A binder for this site on methylamine utilization protein had to meet several kinds of chemistry at once: hydrophobic side chains on strands, charged residues on the surrounding loops, and exposed loop backbone available for hydrogen bonding.

Target sequence: MAFRKHAFPQYLFSFLLLTCMLNPHAKAAEIEVQVNDVAGASVENAVVYLEPKDKTAPILKSQAAIAQKNKTFIPLVTVIQAGSSIIFPNKDSVRHHVYSFSPAKTFELKLYSGVPSTPVVFDKAGTVVLGCNIHDQMLAFVYVVDTPYFAKTDASGKVKIGDVPNGDYLLKVWHYALRKENVTVDKPVSTKDADTIKMVIDTKASI

The starting design was a three-helix minibinder of 81 residues: SDEGLSPEEKRRKAFLKEIDEQHKEAKEIAKKNPKNKKVKEAFENYEENFKKLREKVKKGENDVLGAHLLDDFYALVKKLQ

Predicted complex (target, then binder):
Amino acid sequence: MAFRKHAFPQYLFSFLLLTCMLNPHAKAAEIEVQVNDVAGASVENAVVYLEPKDKTAPILKSQAAIAQKNKTFIPLVTVIQAGSSIIFPNKDSVRHHVYSFSPAKTFELKLYSGVPSTPVVFDKAGTVVLGCNIHDQMLAFVYVVDTPYFAKTDASGKVKIGDVPNGDYLLKVWHYALRKENVTVDKPVSTKDADTIKMVIDTKASI
Amino acid sequence: SDEGLSPEEKRRKAFLKEIDEQHKEAKEIAKKNPKNKKVKEAFENYEENFKKLREKVKKGENDVLGAHLLDDFYALVKKLQ
């Protein structure tokens, strides 16, 4: 009876697959957050982000778009990490402007129909209010953060932030209804906790 | 007094008081810098937005976006002094 000398390769393949599944890539977390106002209503367009407590967050520059169509900025709220850029497509048949006088980014840009806009870089964290000189009520927000770990709540007030390295964070919630000194609501969190994090903000404090 | 006011009426009254105090501060900065053309221009923009916002709020309109714009012009006035 000859023993099969090839039984070891199958053990090695099975052992490697098991070891790989247990060790190297089970390290990123997903943080789930629910945002409600003080009256219990779901809060859409809240920005939820995570600042590492003991590490510098990585810089993952990106490019977002804020379109002008039907006399509206789309979307109303855009979140980016500092160092990222935004383009402003003009999808109307008329010329537009985009302007900001916000301390975080002050600029003006002329937008011609059918002409690609020059990207605008946002290097400083903070709130940027965008306006259009054609329509007084045409406003939007750019919220600039120092972390790549962010997302925006949906209509049910829910958000998931994926690919979060395990560790301790300060969770921050911003919404444009939060003005002045208390622009965020903050909570220490750990990726070790599996529960949905519940956050309450006062969407009527400012008007 | 605030007696008999709804929660919304109380918020409106508090907001009008807040922006009226901010307006006084912005005006004082402009008065202290009469030869600074950049401060003068920033204050004129502030004043225009203050008047529009104040009128809307007195009528019961919720103009959170306009409030942010006013705060930006206030910050600009402070920065330029």

Its third helix supplied most of the interface. Each variant below was made from the best design so far, the current lead, and compared with it. All structures and outcomes were computed, and none was measured.

## Variant 1: R11W and H68I

Binder R11, on helix 1, lay against target K204 and hydrogen-bonded to its backbone. H68, on helix 3, touched target V129, F141 and R179 and bonded to the Y176 backbone. The model indicated severely impaired binding for R11W with H68I. The variant could not be placed reliably, so no contacts explained the loss, and neither substitution could be blamed alone.

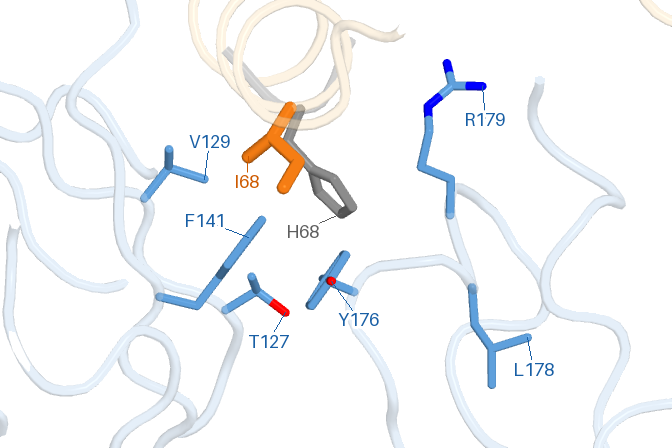
H68I overlaid on the earlier pose near target V129, F141 and Y176, with the old side chain gray, the new one orange and target residues blue. Here and below, any dashes link polar atoms that lie close in one sampled model; the text follows the consensus of the predictions, so the two can differ.

## Variant 2: F15Y and H68Y

Binder F15, on helix 1, rested on target I207, while H68 sat among V129, F141 and R179. The predicted outcome of F15Y with H68Y was a gain of affinity, and this variant became the current lead.

Y15 kept the I207 contact. Y68 kept the histidine's contacts, including the backbone hydrogen bond, and added packing against target L139 and Y176. The pose shifted: binder R11 moved from target K204 to the I207 backbone, binder N62 reached T203 and K204, and binder E18 lost its salt bridge to R179. The larger ring at 68 plausibly covered the hydrophobic patch better, although the two substitutions were not separated.

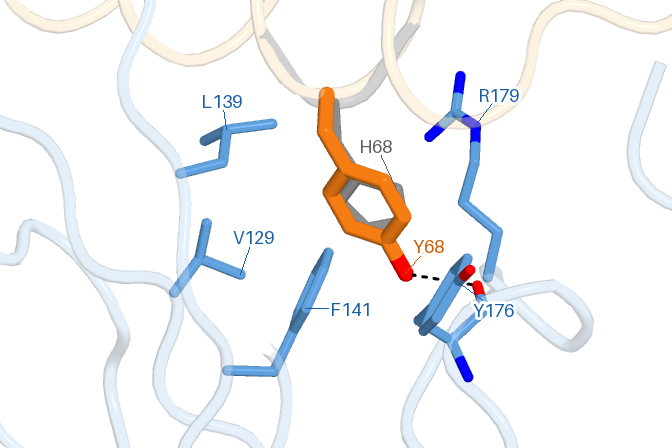
H68Y among target V129, L139, F141, Y176 and R179, with the old binder overlaid on the new pose.

## Variant 3: D71K

Binder D71, on helix 3, formed a salt bridge with target R179. The computed consequence of D71K for complex formation was a loss. K71 hydrogen-bonded to the R179 backbone instead, and binder N62 left target K204. That bond probably could not repay the exchange of an attractive charge pair for two neighbouring positive charges.

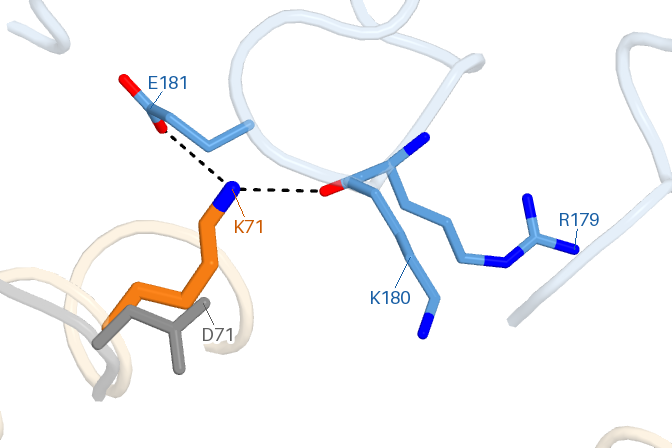
D71K near target R179, K180 and E181, with the old binder overlaid on the new pose.

## Variant 4: R11I and K79R

Binder R11 touched target A205 and I207 and bonded to the I207 backbone; K79, on helix 3, lay against target F101. R11I with K79R was expected to leave binding about as it was, and the lead stood. I11 still touched I207, R79 still met F101, and binder A67 gained contact with I207. The arginine's hydrogen bond seemed dispensable, or its loss was offset.

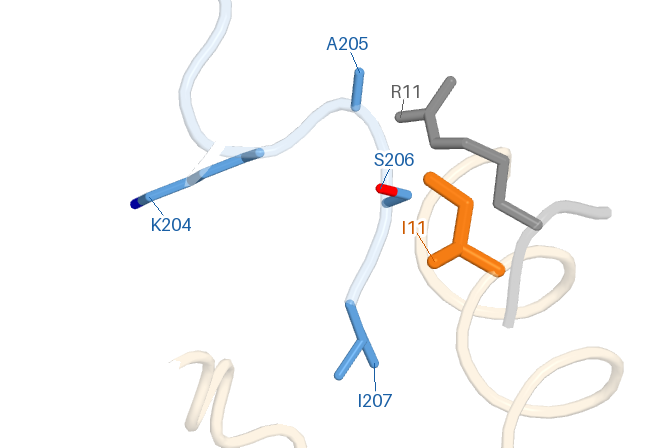
R11I beside target K204, A205, S206 and I207.

## Variant 5: N62D and L69N

Binder N62, in the loop before helix 3, bonded to the target T203 backbone and touched K204. L69, on helix 3, contacted target Q137 and L139. Modelling of N62D with L69N gave impaired binding.

D62 only grazed target S206 and I207, N69 kept the leucine's neighbours, and binder R11 lost hold of I207. A polar amide may have suited L139 poorly, or a negative charge may have been unwelcome near the target's C-terminus.

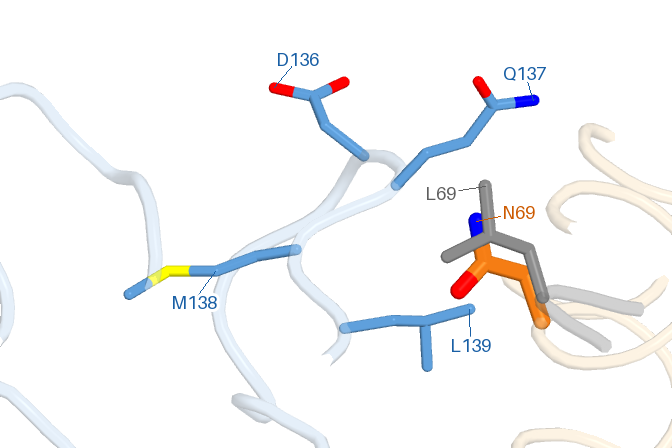
L69N beside target Q137 and L139.

## Variant 6: R11W and F73N

Binder R11 contacted target A205 and I207, whereas F73, on helix 3, only brushed target Y99 and D136. For R11W with F73N, the prediction was a large loss of affinity. No dependable pose emerged. Both variants carrying W11 had ended this way while isoleucine was tolerated, which suggested that tryptophan was too bulky, though it was never tried alone.

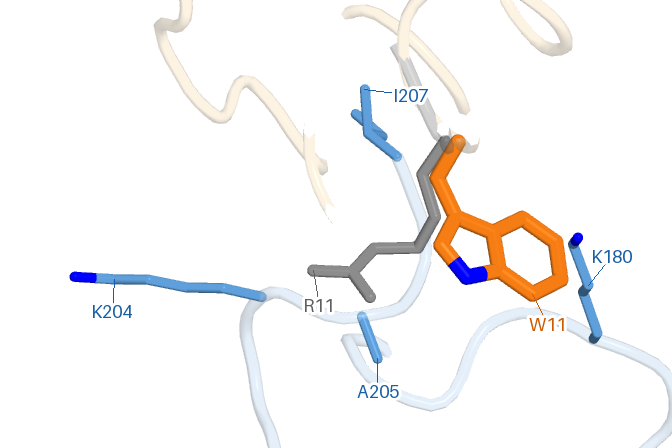
R11W overlaid on the earlier pose near target K180, K204, A205 and I207.

## Variant 7: F73K

Binder F73 had only its marginal contact with target Y99 and D136. F73K brought a computed gain in complex formation and was carried forward into the current lead.

K73 hydrogen-bonded to the backbone of target N133, I134 and D136, while binder R11 lost its packing on I207. Lysine carries an ammonium group on a flexible arm, and it probably satisfied loop carbonyls to which a phenyl ring could offer no hydrogen bond.

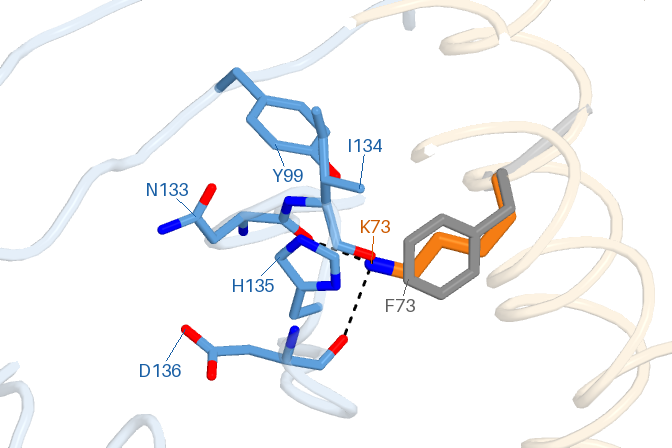
F73K beside target Y99 and the loop from N133 to D136.

## Variant 8: D63E

Binder D63, in the loop just before helix 3, scarcely reached target I207. D63E was expected to weaken binding greatly.

E63 had no stable target contact and the pose shifted, separating binder R11 from A205 and costing binder N45 its packing on I134 and N62 its bond to T203. Since the charge was unchanged, the cause was probably geometric. Aspartate often caps the start of a helix, a job that the longer glutamate does less well.

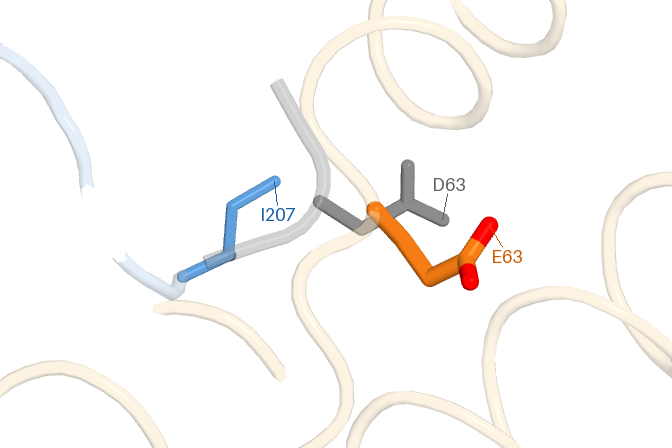
D63E near target I207.

## Variant 9: A75R and L76S

On helix 3, binder A75 and L76 both lay against target F101, and L76 also met I134. The model returned sharply impaired binding for A75R with L76S.

Both new residues still touched F101, but S76 did not reach I134. Binder N45 also lost its packing there, and K73 lost its bonds to N133 and I134 while settling against D136. Removing the leucine may have loosened this hydrophobic cluster, and the bulky arginine may have contributed.

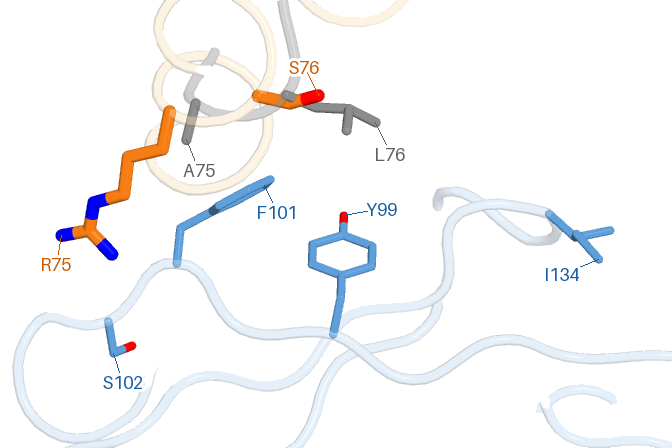
A75R and L76S near target F101 and I134.

## Variant 10: R12K and L65V

Binder R12, on helix 1, grazed target I207; L65, early in helix 3, contacted target F141 and Y176. The predicted outcome of R12K with L65V was a large loss of affinity.

K12 made no lasting contact, and V65 kept Y176 but lost F141. Binder R11 regained I207, but N45 lost its packing on I134 and K73 its bonds to N133 and I134. Valine, shorter and less suited to helices, was the likelier cause, though it was not isolated.

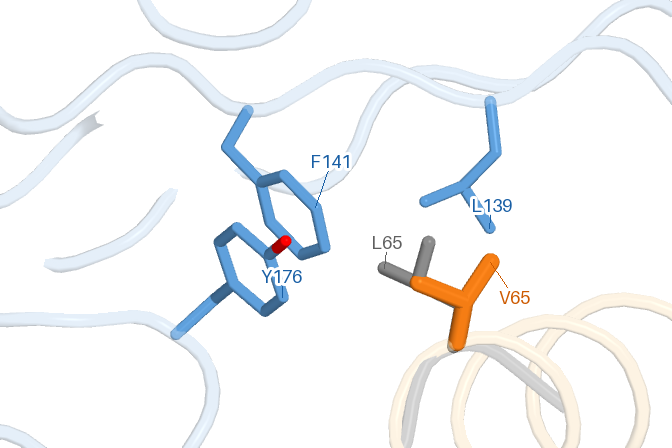
L65V near target L139, F141 and Y176.

## Variant 11: D63L and Y68F

Binder D63 lay at the fringe of target I207, and Y68 touched target V129, F141, Y176 and R179 and bonded to the Y176 backbone. The modelled consequence of D63L with Y68F was a severe loss in complex formation. No reliable placement was found. Losing the tyrosine hydroxyl may have mattered, but position 63 had already been sensitive alone, and leucine could not supply a side-chain helix cap.

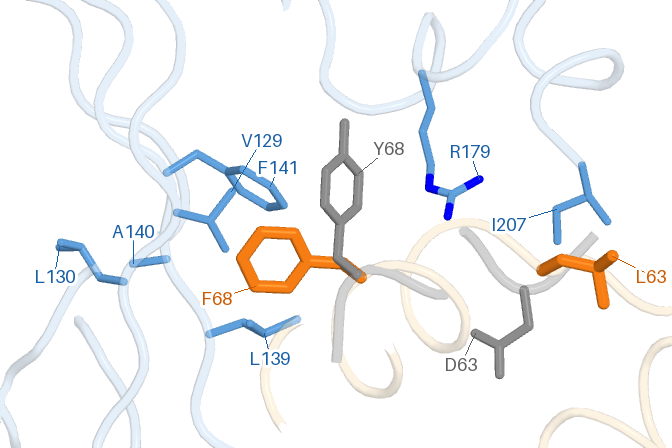
D63L and Y68F overlaid on the earlier pose near target V129, F141, R179 and I207.

## Variant 12: N62V and D72V

Binder N62 engaged target T203 and K204, while D72, on helix 3, touched and hydrogen-bonded to target Y99. N62V with D72V was expected to leave binding essentially unchanged, and the lead was retained. V62 touched K204, V72 met V129, and binder R11 regained I207. Both hydrogen bonds were gone, so they were probably worth little or were repaid by nonpolar contact.

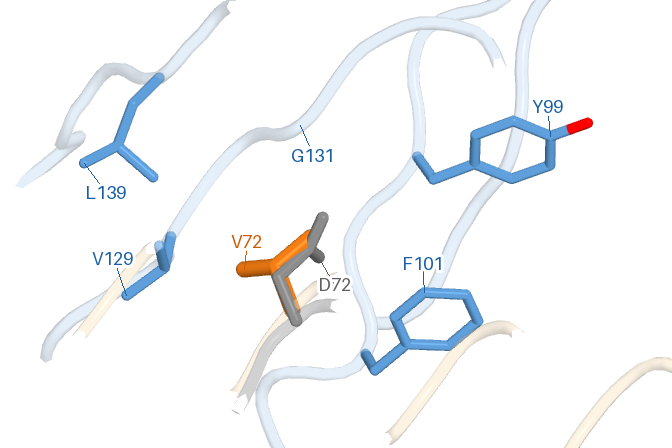
D72V near target Y99, F101 and V129.

## Variant 13: R12E

Binder R12 made only glancing contact with target I207. The model showed roughly unaltered binding for R12E, which was not kept. E12 had no steady partner, and binder D72 lost contact with Y99. Tolerance of a charge reversal suggested that position 12 mattered little, strengthening the suspicion of L65V in variant 10.

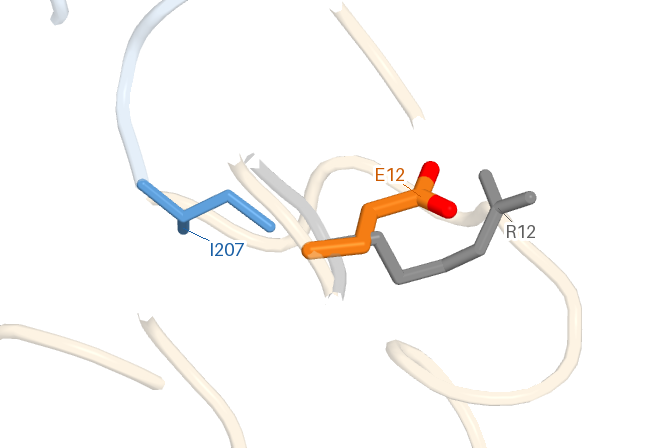
R12E near target I207.

## Variant 14: N45H and K79F

Binder N45, on helix 2, lay against target I134 and bonded to its backbone, and K79 rested on target F101. For N45H with K79F, the prediction was a large drop in affinity.

H45 touched D136 instead, and F79 stayed on F101. The pose shifted, breaking the contacts of binder R11, Y15 and N62 with target A205, I207 and T203, respectively. Histidine perhaps could not reproduce the asparagine's fit, but an effect of F79 could not be excluded.

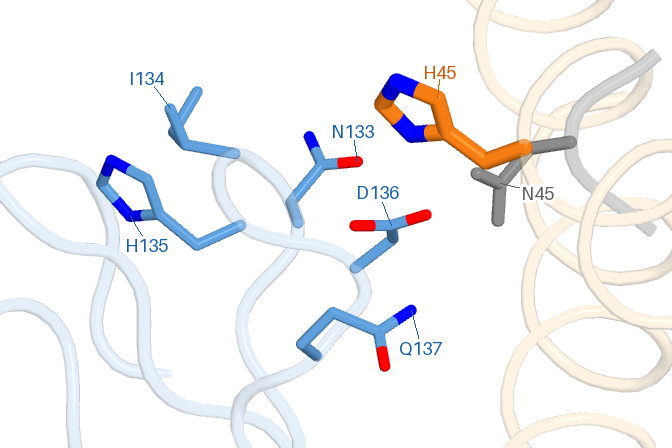
N45H beside the target loop from N133 to Q137.

## Variant 15: D72V

Binder D72, the partner of target Y99, was here replaced alone. D72V was expected to make little difference to binding and was not adopted. V72 again met V129, while binder N45 lost its packing on I134 and K73 its bond to that residue. The new hydrophobic contact may have balanced these losses.

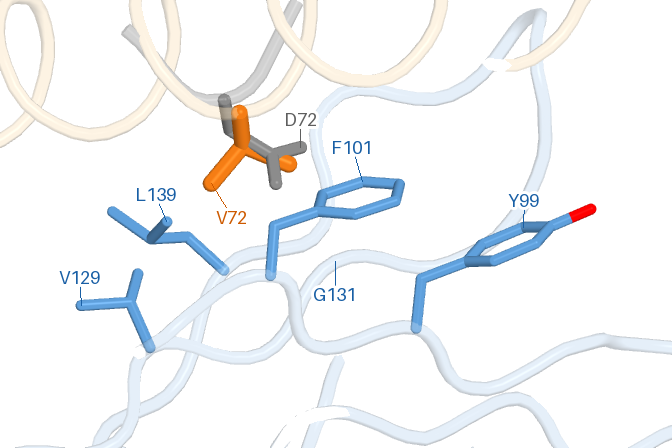
D72V with target Y99, V129 and L139.

## The final design and its interface

The best design was variant 7, which carried F15Y, H68Y and F73K: SDEGLSPEEKRRKAYLKEIDEQHKEAKEIAKKNPKNKKVKEAFENYEENFKKLREKVKKGENDVLGAYLLDDKYALVKKLQ

It was predicted to bind far better than the starting design, with a confidently modelled interface.

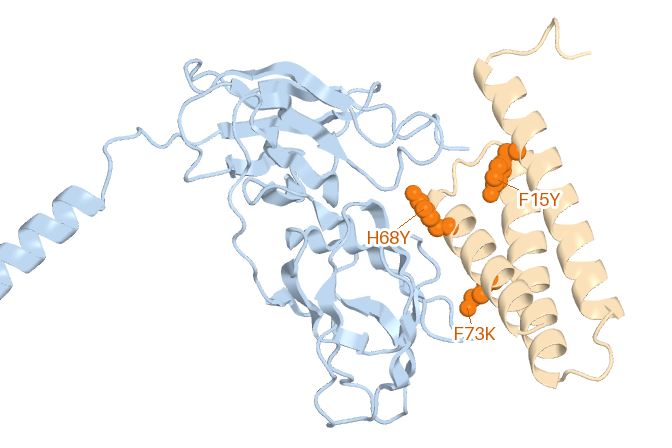
The whole final complex, with the target pale blue, the binder pale orange and the F15Y, H68Y and F73K side chains as orange spheres.

The predictions favored a helix 3 that covered the target's hydrophobic surface: leucine at binder position 65 against F141 and Y176, tyrosine at 68 against V129, F141 and Y176, and leucines at 69 and 76 against L139 and the F101 and I134 pair, respectively. An aromatic residue at 15 covered target I207. These preferences were inferred from paired substitutions.

Single substitutions gave firmer support to three polar binder residues: lysine at 73 for the target backbone from N133 to D136, aspartate at 71 opposite target R179, and aspartate at 63, probably to shape the binder itself. Asparagine at 45 also appeared worth keeping beside target I134, whereas binder positions 12 and 72 tolerated change.

The predictions disfavored a positive charge at binder position 71 and even a conservative replacement at 63. Less certainly, they argued against tryptophan at 11 and against smaller or polar side chains in place of the interface leucines.